# Reading a nanobody interface with a NIPSNAP domain protein

The target is a NIPSNAP domain-containing protein from a Chloroflexota bacterium, possibly just one domain of it. The site spans a helical face and the strands beside it.

Target sequence: MAIVHRRTFFGKPGEGDKIIALLKQGEKLFIKFGMKYKARILSDYNSGRTDRIIWEWEVSSLGQLDADMEKAMKDPKAGAEFGAWFGKLTPLITHAEVDNLAVK

The binder is a nanobody with three binding loops, CDR1 to CDR3. Numbering runs sequentially along each chain, not by an antibody scheme.

Starting binder: EVQLVESGGGLVQPGGSLRLSCAASGVTFRNSFMGWFRQAPGKGREFVATHMIIKKRDRTNYADSVKGRFTISRDNAGNSVYLQMNSLRAEDTAVYYCLFNPFGFTASSREYPYWGQGTQVTVSS

Co-folded model of the target and the binder:
Amino acid sequence: MAIVHRRTFFGKPGEGDKIIALLKQGEKLFIKFGMKYKARILSDYNSGRTDRIIWEWEVSSLGQLDADMEKAMKDPKAGAEFGAWFGKLTPLITHAEVDNLAVK
Amino acid sequence: EVQLVESGGGLVQPGGSLRLSCAASGVTFRNSFMGWFRQAPGKGREFVATHMIIKKRDRTNYADSVKGRFTISRDNAGNSVYLQMNSLRAEDTAVYYCLFNPFGFTASSREYPYWGQGTQVTVSS
């Protein structure tokens, strides 16, 4: 059974494009440390929810996601690079939502 | 509710030192991104030093401009994060903000980055 792990980033006014660019960088970063998933970045289309950006990963289980992150963090460079990346992202958003959705 | 209170800012001469403190309440530290950010007049907020905890591992990271001069730390029992700032320069002048951002991987959640009100650091000869 596949799980879609979805993070919705609620951008501050006008920050949506910066968030998209950071998520593209983040995707490469996570792949570098062994977290390669079927993924996509989605932006608003005609709903008026400007600067809301969605990042989805398809994983085989939440246990796999958890184990992959634990393995990545064994490399000290992963923690440093994830931290720098989060440090650029966090000021651009008001909050995020995490949803885990089963593919039927 | 998470609340963050920064302290330790002030006026200092170039080459001097300050220690910033951030007291947090209503938090747990299992998976969290914490740190210090700063904002100079007319500029965006930039990270200074971060401390990330994922499961049993914690990692620090520093902006290139502060490496070797600043040290982030946290007390183990309390909900306090510190920034030791040494060898201060005029370009370090800014309002410094504490951040606490809990997050999760395996549970649905809302993840709010919590920011303090800021503490002014002024480095002037």

Every structure and change in binding here is computed, not measured. Each round changes one binder residue in the incumbent, the best design so far.

## L99R

Does L99R do anything to binding at all? Yes, it is predicted to weaken it greatly. In CDR3, L99 rests against target T90. With arginine, no reliable binding arrangement emerges, perhaps because a long, charged side chain suits this nonpolar contact poorly.

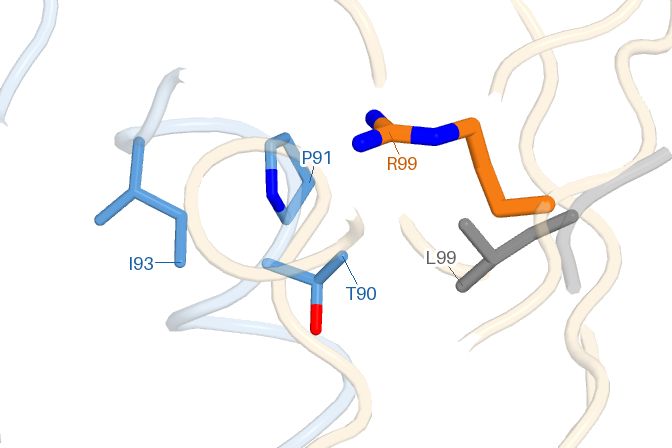
L99R overlaid on the earlier pose, with the old side chain gray, the new one orange, and target T90, P91 and I93 blue. Throughout, dashed lines are the polar contacts of just the one model drawn; the discussion ignores those that don't recur across predictions.

## P113S

Does P113S weaken or strengthen the binder's grip? It sharply weakens the predicted grip. This CDR3 proline lies against target T90, T94 and H95, while the serine variant cannot be placed with confidence. The ring probably supplies both contact surface and loop stiffness.

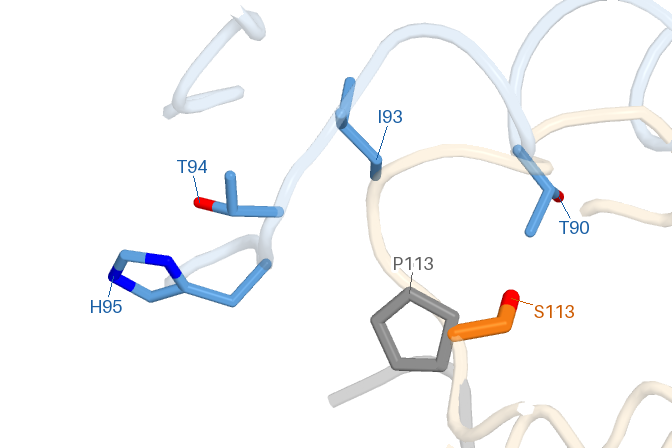
P113S overlaid on the earlier pose, near target T90, T94 and H95.

## R57I

Is R57I a help, a hindrance, or neither? A large predicted help, and it becomes the incumbent. In CDR2, arginine touches target M73 and K74; isoleucine keeps both and adds E70. Binder K55 also gains a salt bridge to that glutamate. A hydrophobic group plausibly suits the methionine while removing a positive charge beside the lysine.

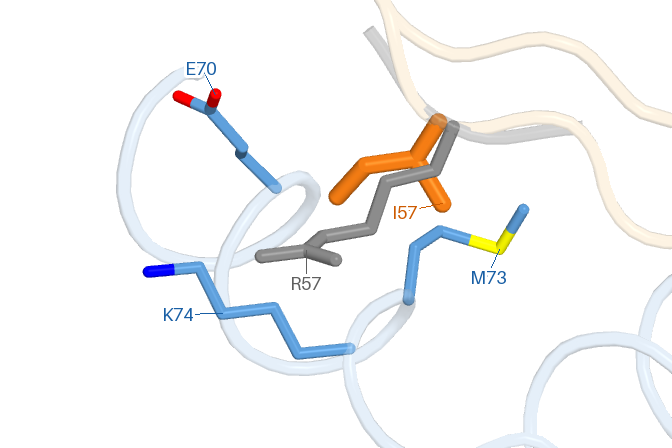
R57I beside target E70, M73 and K74.

## R59Y

Does R59Y affect binding? Yes, predicted binding falls steeply. This CDR2 arginine hydrogen-bonds to the backbone of target M73 and K74 and also touches P76 and G79. Tyrosine keeps only a contact with M73, and binder I54 and I57 lose contacts too. Arginine's reach and hydrogen-bond donors seem to anchor the loop at this helix end.

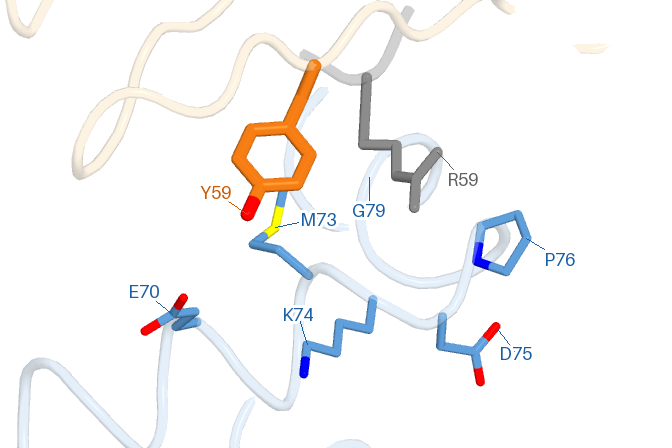
R59Y near target M73, K74, P76 and G79.

## E111W

Does E111W loosen or tighten the grip? It loosens it in the prediction. In CDR3, E111 forms a salt bridge with target R7 and pairs backbones with target A96. Tryptophan keeps the pairing and reaches target F9, F86, L89 and I93, but that hydrophobic contact apparently cannot repay the lost charge pair.

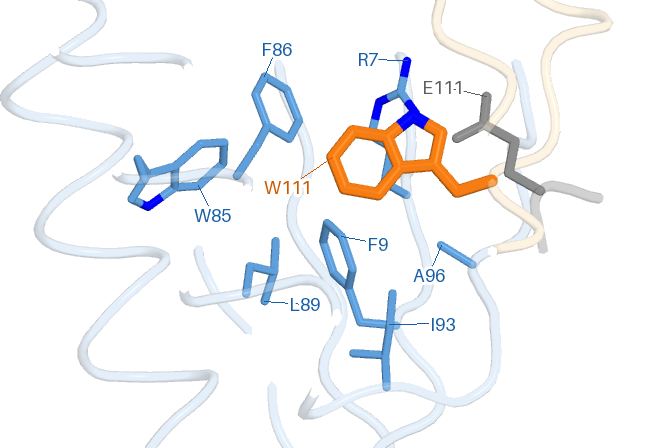
E111W among target R7, F9, F86, L89, I93 and A96.

## E111L

What is the verdict on E111L? A major predicted hindrance. Glutamate's links to target R7, A96 and V98 give way to a complex with no dependable arrangement. Leucine also lacks the charge, and may be too small to compensate partly as tryptophan might.

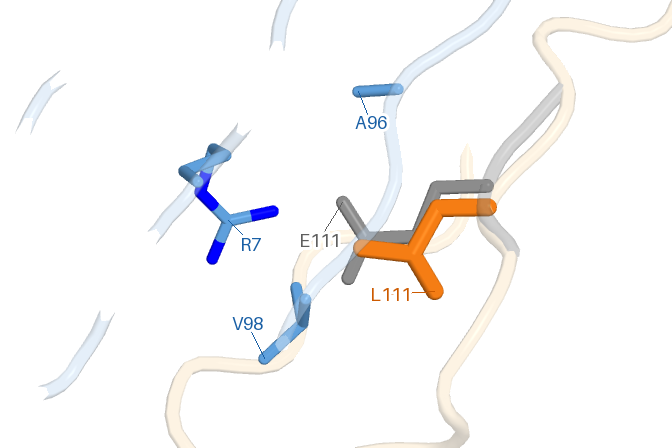
E111L near target R7, A96 and V98.

## I54Y

Does I54Y make any difference? Yes, it strengthens predicted binding and joins R57I in the incumbent. In CDR2, isoleucine touches target M69, E70 and M73. Tyrosine keeps all three and adds a hydrogen bond to target D66. A ring tipped with a hydroxyl seems well matched to methionines bordered by acids.

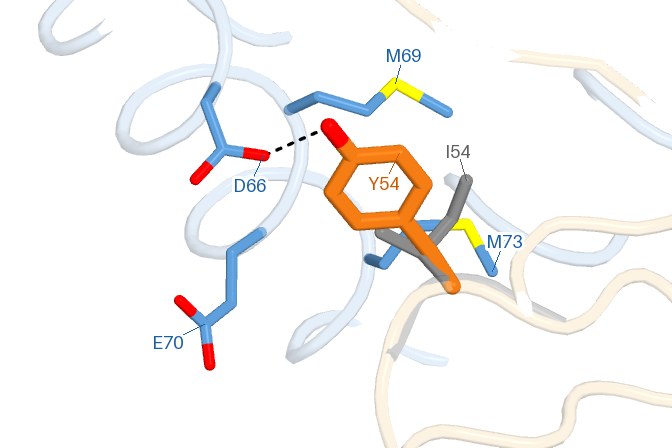
I54Y against target D66, M69, E70 and M73.

## F33R

Does F33R weaken or strengthen the hold? The modelled hold is much weaker. In CDR1, F33 covers target G83, F86, G87 and T90; with arginine, the binder's placement becomes uncertain. Glycines leave a flat patch on a helix, which probably suits a ring better than a flexible, charged chain.

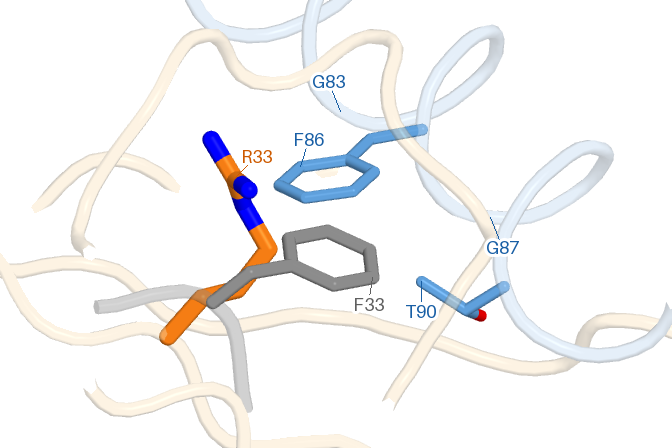
F33R overlaid on the earlier pose, by target G83, F86, G87 and T90.

## F105S

Would F105S help or hinder? It is expected to hinder badly. This CDR3 phenylalanine nestles against target H5, L65 and M69, with a backbone hydrogen bond to target N100. Serine trades these for a hydrogen bond to target D66, apparently a poor substitute for filling a hydrophobic recess.

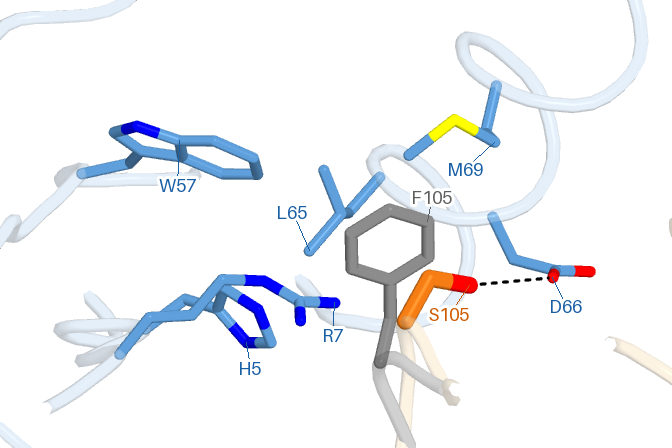
F105S near target H5, L65, D66 and M69.

## F105I

Does F105I alter binding? Yes, the prediction is weaker, though less so than with serine. Isoleucine keeps the contact with target L65 and makes a backbone hydrogen bond to target H5, but misses target M69. Hydrophobicity alone seems insufficient without the ring's size and shape.

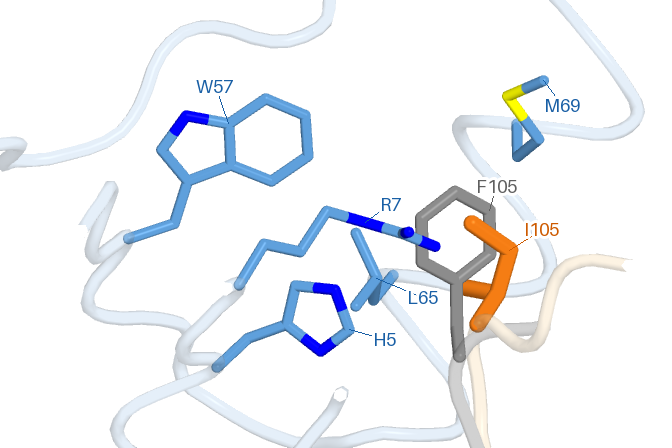
F105I near target H5, L65 and M69.

## S109T

Does S109T loosen or tighten the grip? Neither; the predicted grip is essentially unchanged, and serine stays. Both residues pair their CDR3 backbone with target V98, an interaction that an extra methyl group need not disturb.

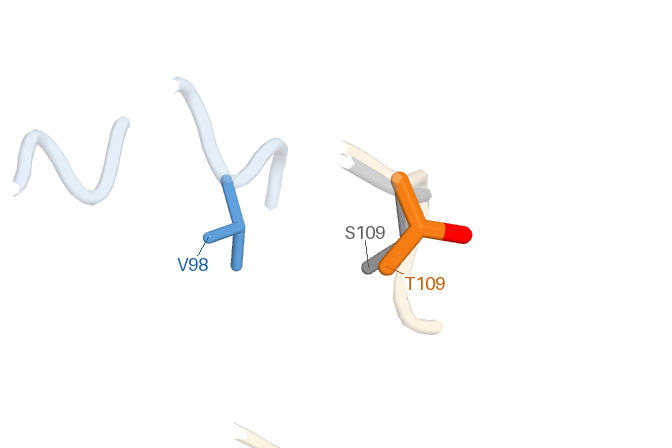
S109T beside target V98.

## F103S

Is F103S a help or a hindrance? A serious hindrance, as modelled. In CDR3, F103 leans on target F86, whereas serine only grazes target R7. Binder F33, Y54 and F105 each lose a contact too, suggesting that the ring helps position its surroundings.

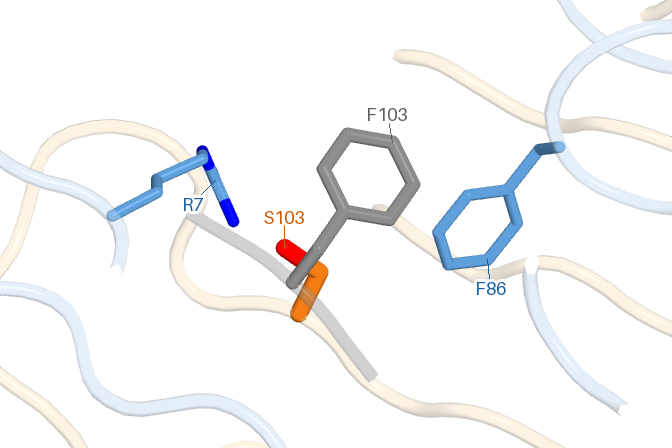
F103S near target R7 and F86.

## G104R

Does G104R matter for binding? Yes, it lowers predicted binding. Arginine preserves this CDR3 glycine's backbone hydrogen bond to target R7, but binder F103 leaves target F86 and binder F33 leaves target T90. Adding a side chain may distort the loop.

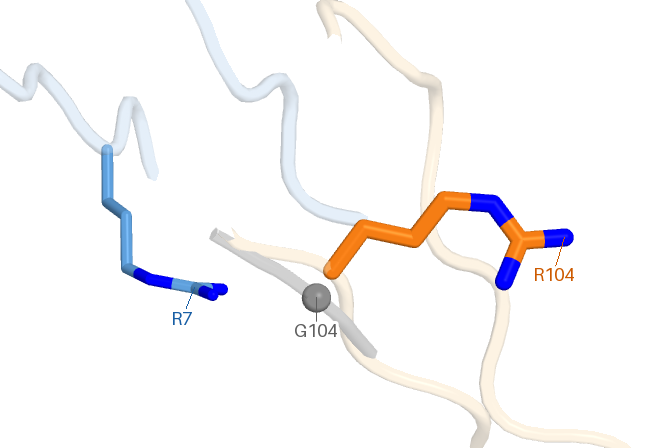
G104R beside target R7.

## G104D

Does G104D weaken or strengthen the grip? It weakens the computed grip considerably. Aspartate might seem a natural partner for target R7, yet it loses glycine's hydrogen bond and makes no lasting target contact. Since both charges do worse, glycine's smallness or backbone freedom is probably what matters.

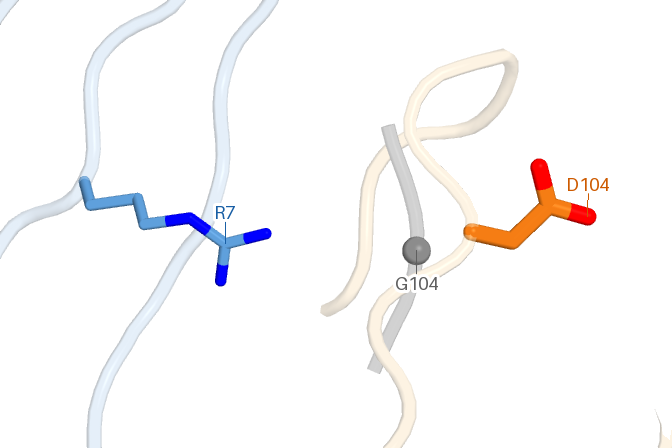
G104D beside target R7.

## F33S

What is the verdict on F33S? A large predicted hindrance. Serine keeps no stable contact with the target patch from G83 to T90, and binder F47 and F103 lose contacts as well. It is presumably too small to replace the ring.

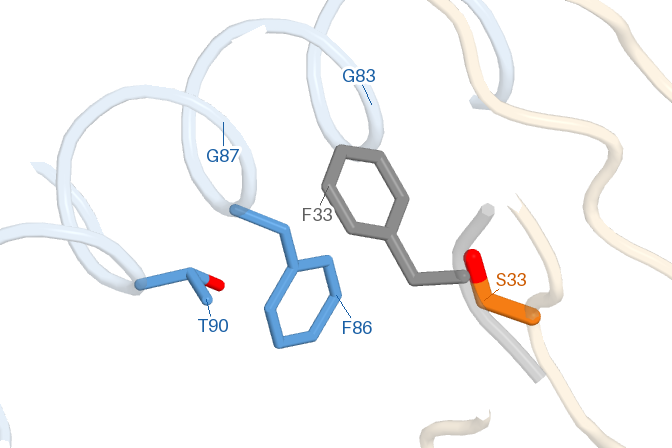
F33S facing target G83, F86, G87 and T90.

## F105T

Does F105T do anything to binding? Yes, it is predicted to weaken it. Where phenylalanine sits firmly against target H5, L65 and M69, threonine merely brushes the area, again suggesting an underfilled recess. The contacts do not clearly explain why it fares better than serine.

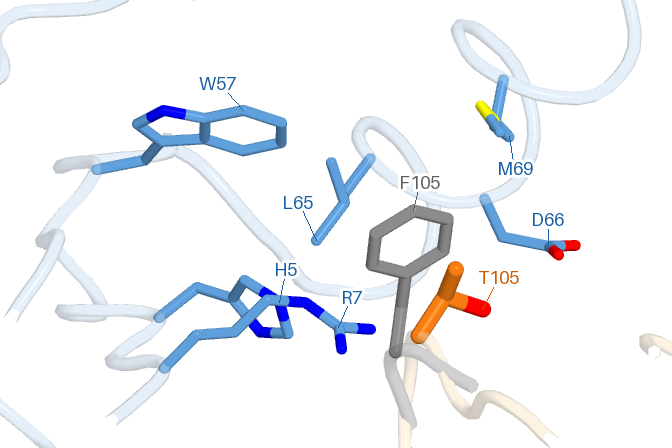
F105T near target H5, R7, L65 and M69.

## F33Q

Does F33Q loosen or tighten the hold? It loosens the modelled hold markedly. Glutamine only skims target G83, F86, G87 and T90, which phenylalanine covers. Like arginine and serine, it lacks the broad nonpolar face this patch appears to favor.

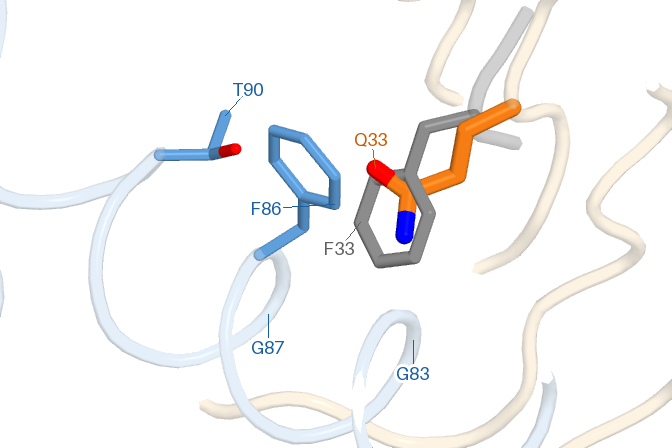
F33Q facing target G83, F86, G87 and T90.

## N101H

Is N101H a help, a hindrance, or neither? Neither, in the prediction, so it is not kept. This CDR3 asparagine hardly reaches target F86 and T90. Histidine rests on both and hydrogen-bonds to the threonine, but binder F33 loses its contact there, perhaps cancelling the gain.

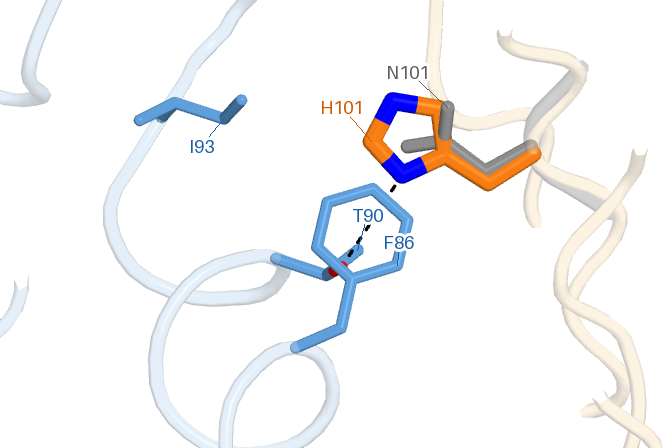
N101H near target F86, T90 and I93.

## N101Y

Does N101Y change binding? Yes, it strengthens predicted binding and enters the incumbent. Tyrosine turns asparagine's glancing touch into firm contact with target F86 and T90. Binder M52 also gains contact with that phenylalanine, while binder F103 loses it. The larger ring may cover this patch better than histidine, though the contacts alone do not settle the difference.

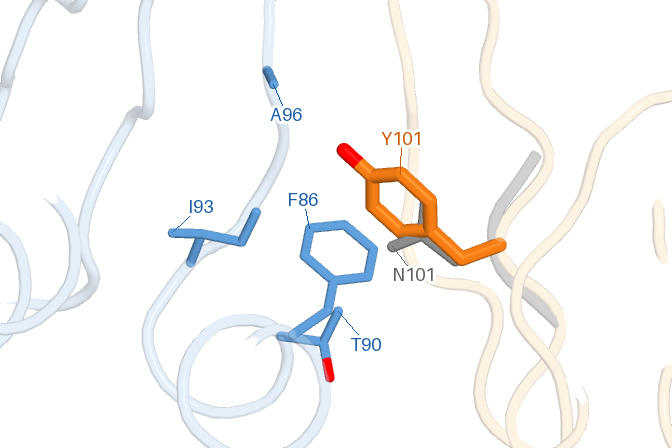
N101Y near target F86, T90, I93 and A96.

## What this target wants

The best design carries R57I, I54Y and N101Y. It is predicted to bind much better than the starting binder, with a confidently modelled interface.

Final binder: EVQLVESGGGLVQPGGSLRLSCAASGVTFRNSFMGWFRQAPGKGREFVATHMIYKKIDRTNYADSVKGRFTISRDNAGNSVYLQMNSLRAEDTAVYYCLFYPFGFTASSREYPYWGQGTQVTVSS

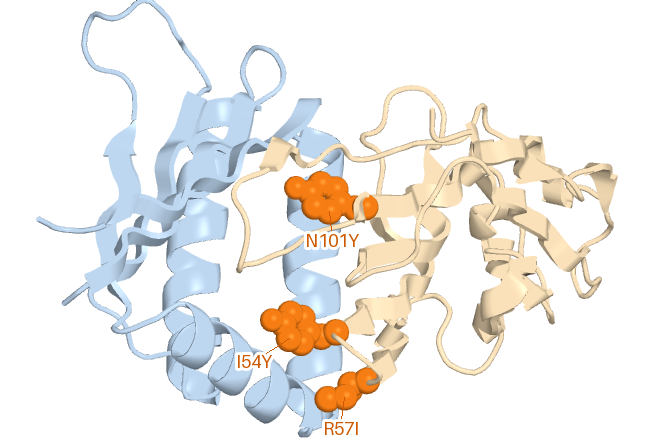
The final complex, with the target pale blue, the binder pale orange and the changed side chains as orange spheres.

The predictions favor aromatic rings over the target's nonpolar patches: binder F33 on the flat stretch around target G83 and G87, binder Y101 by target F86 and T90, and binder F105 by target L65 and M69. Binder F103 also appears important, although replacing it was tested only before Y101 arrived. Around target M73, they favor binder Y54, which also hydrogen-bonds to target D66, and the uncharged I57.

Among polar anchors, they favor binder R59 against the backbone of target M73 and K74, and binder E111 paired with target R7. Binder L99, G104 and P113 are best retained, while position 109 accepts serine or threonine.

They disfavor shrinking the rings, placing arginine at binder positions 33 or 99, adding a charged side chain at 104, and trading the charged anchors for hydrophobic bulk, even when that brings new contacts.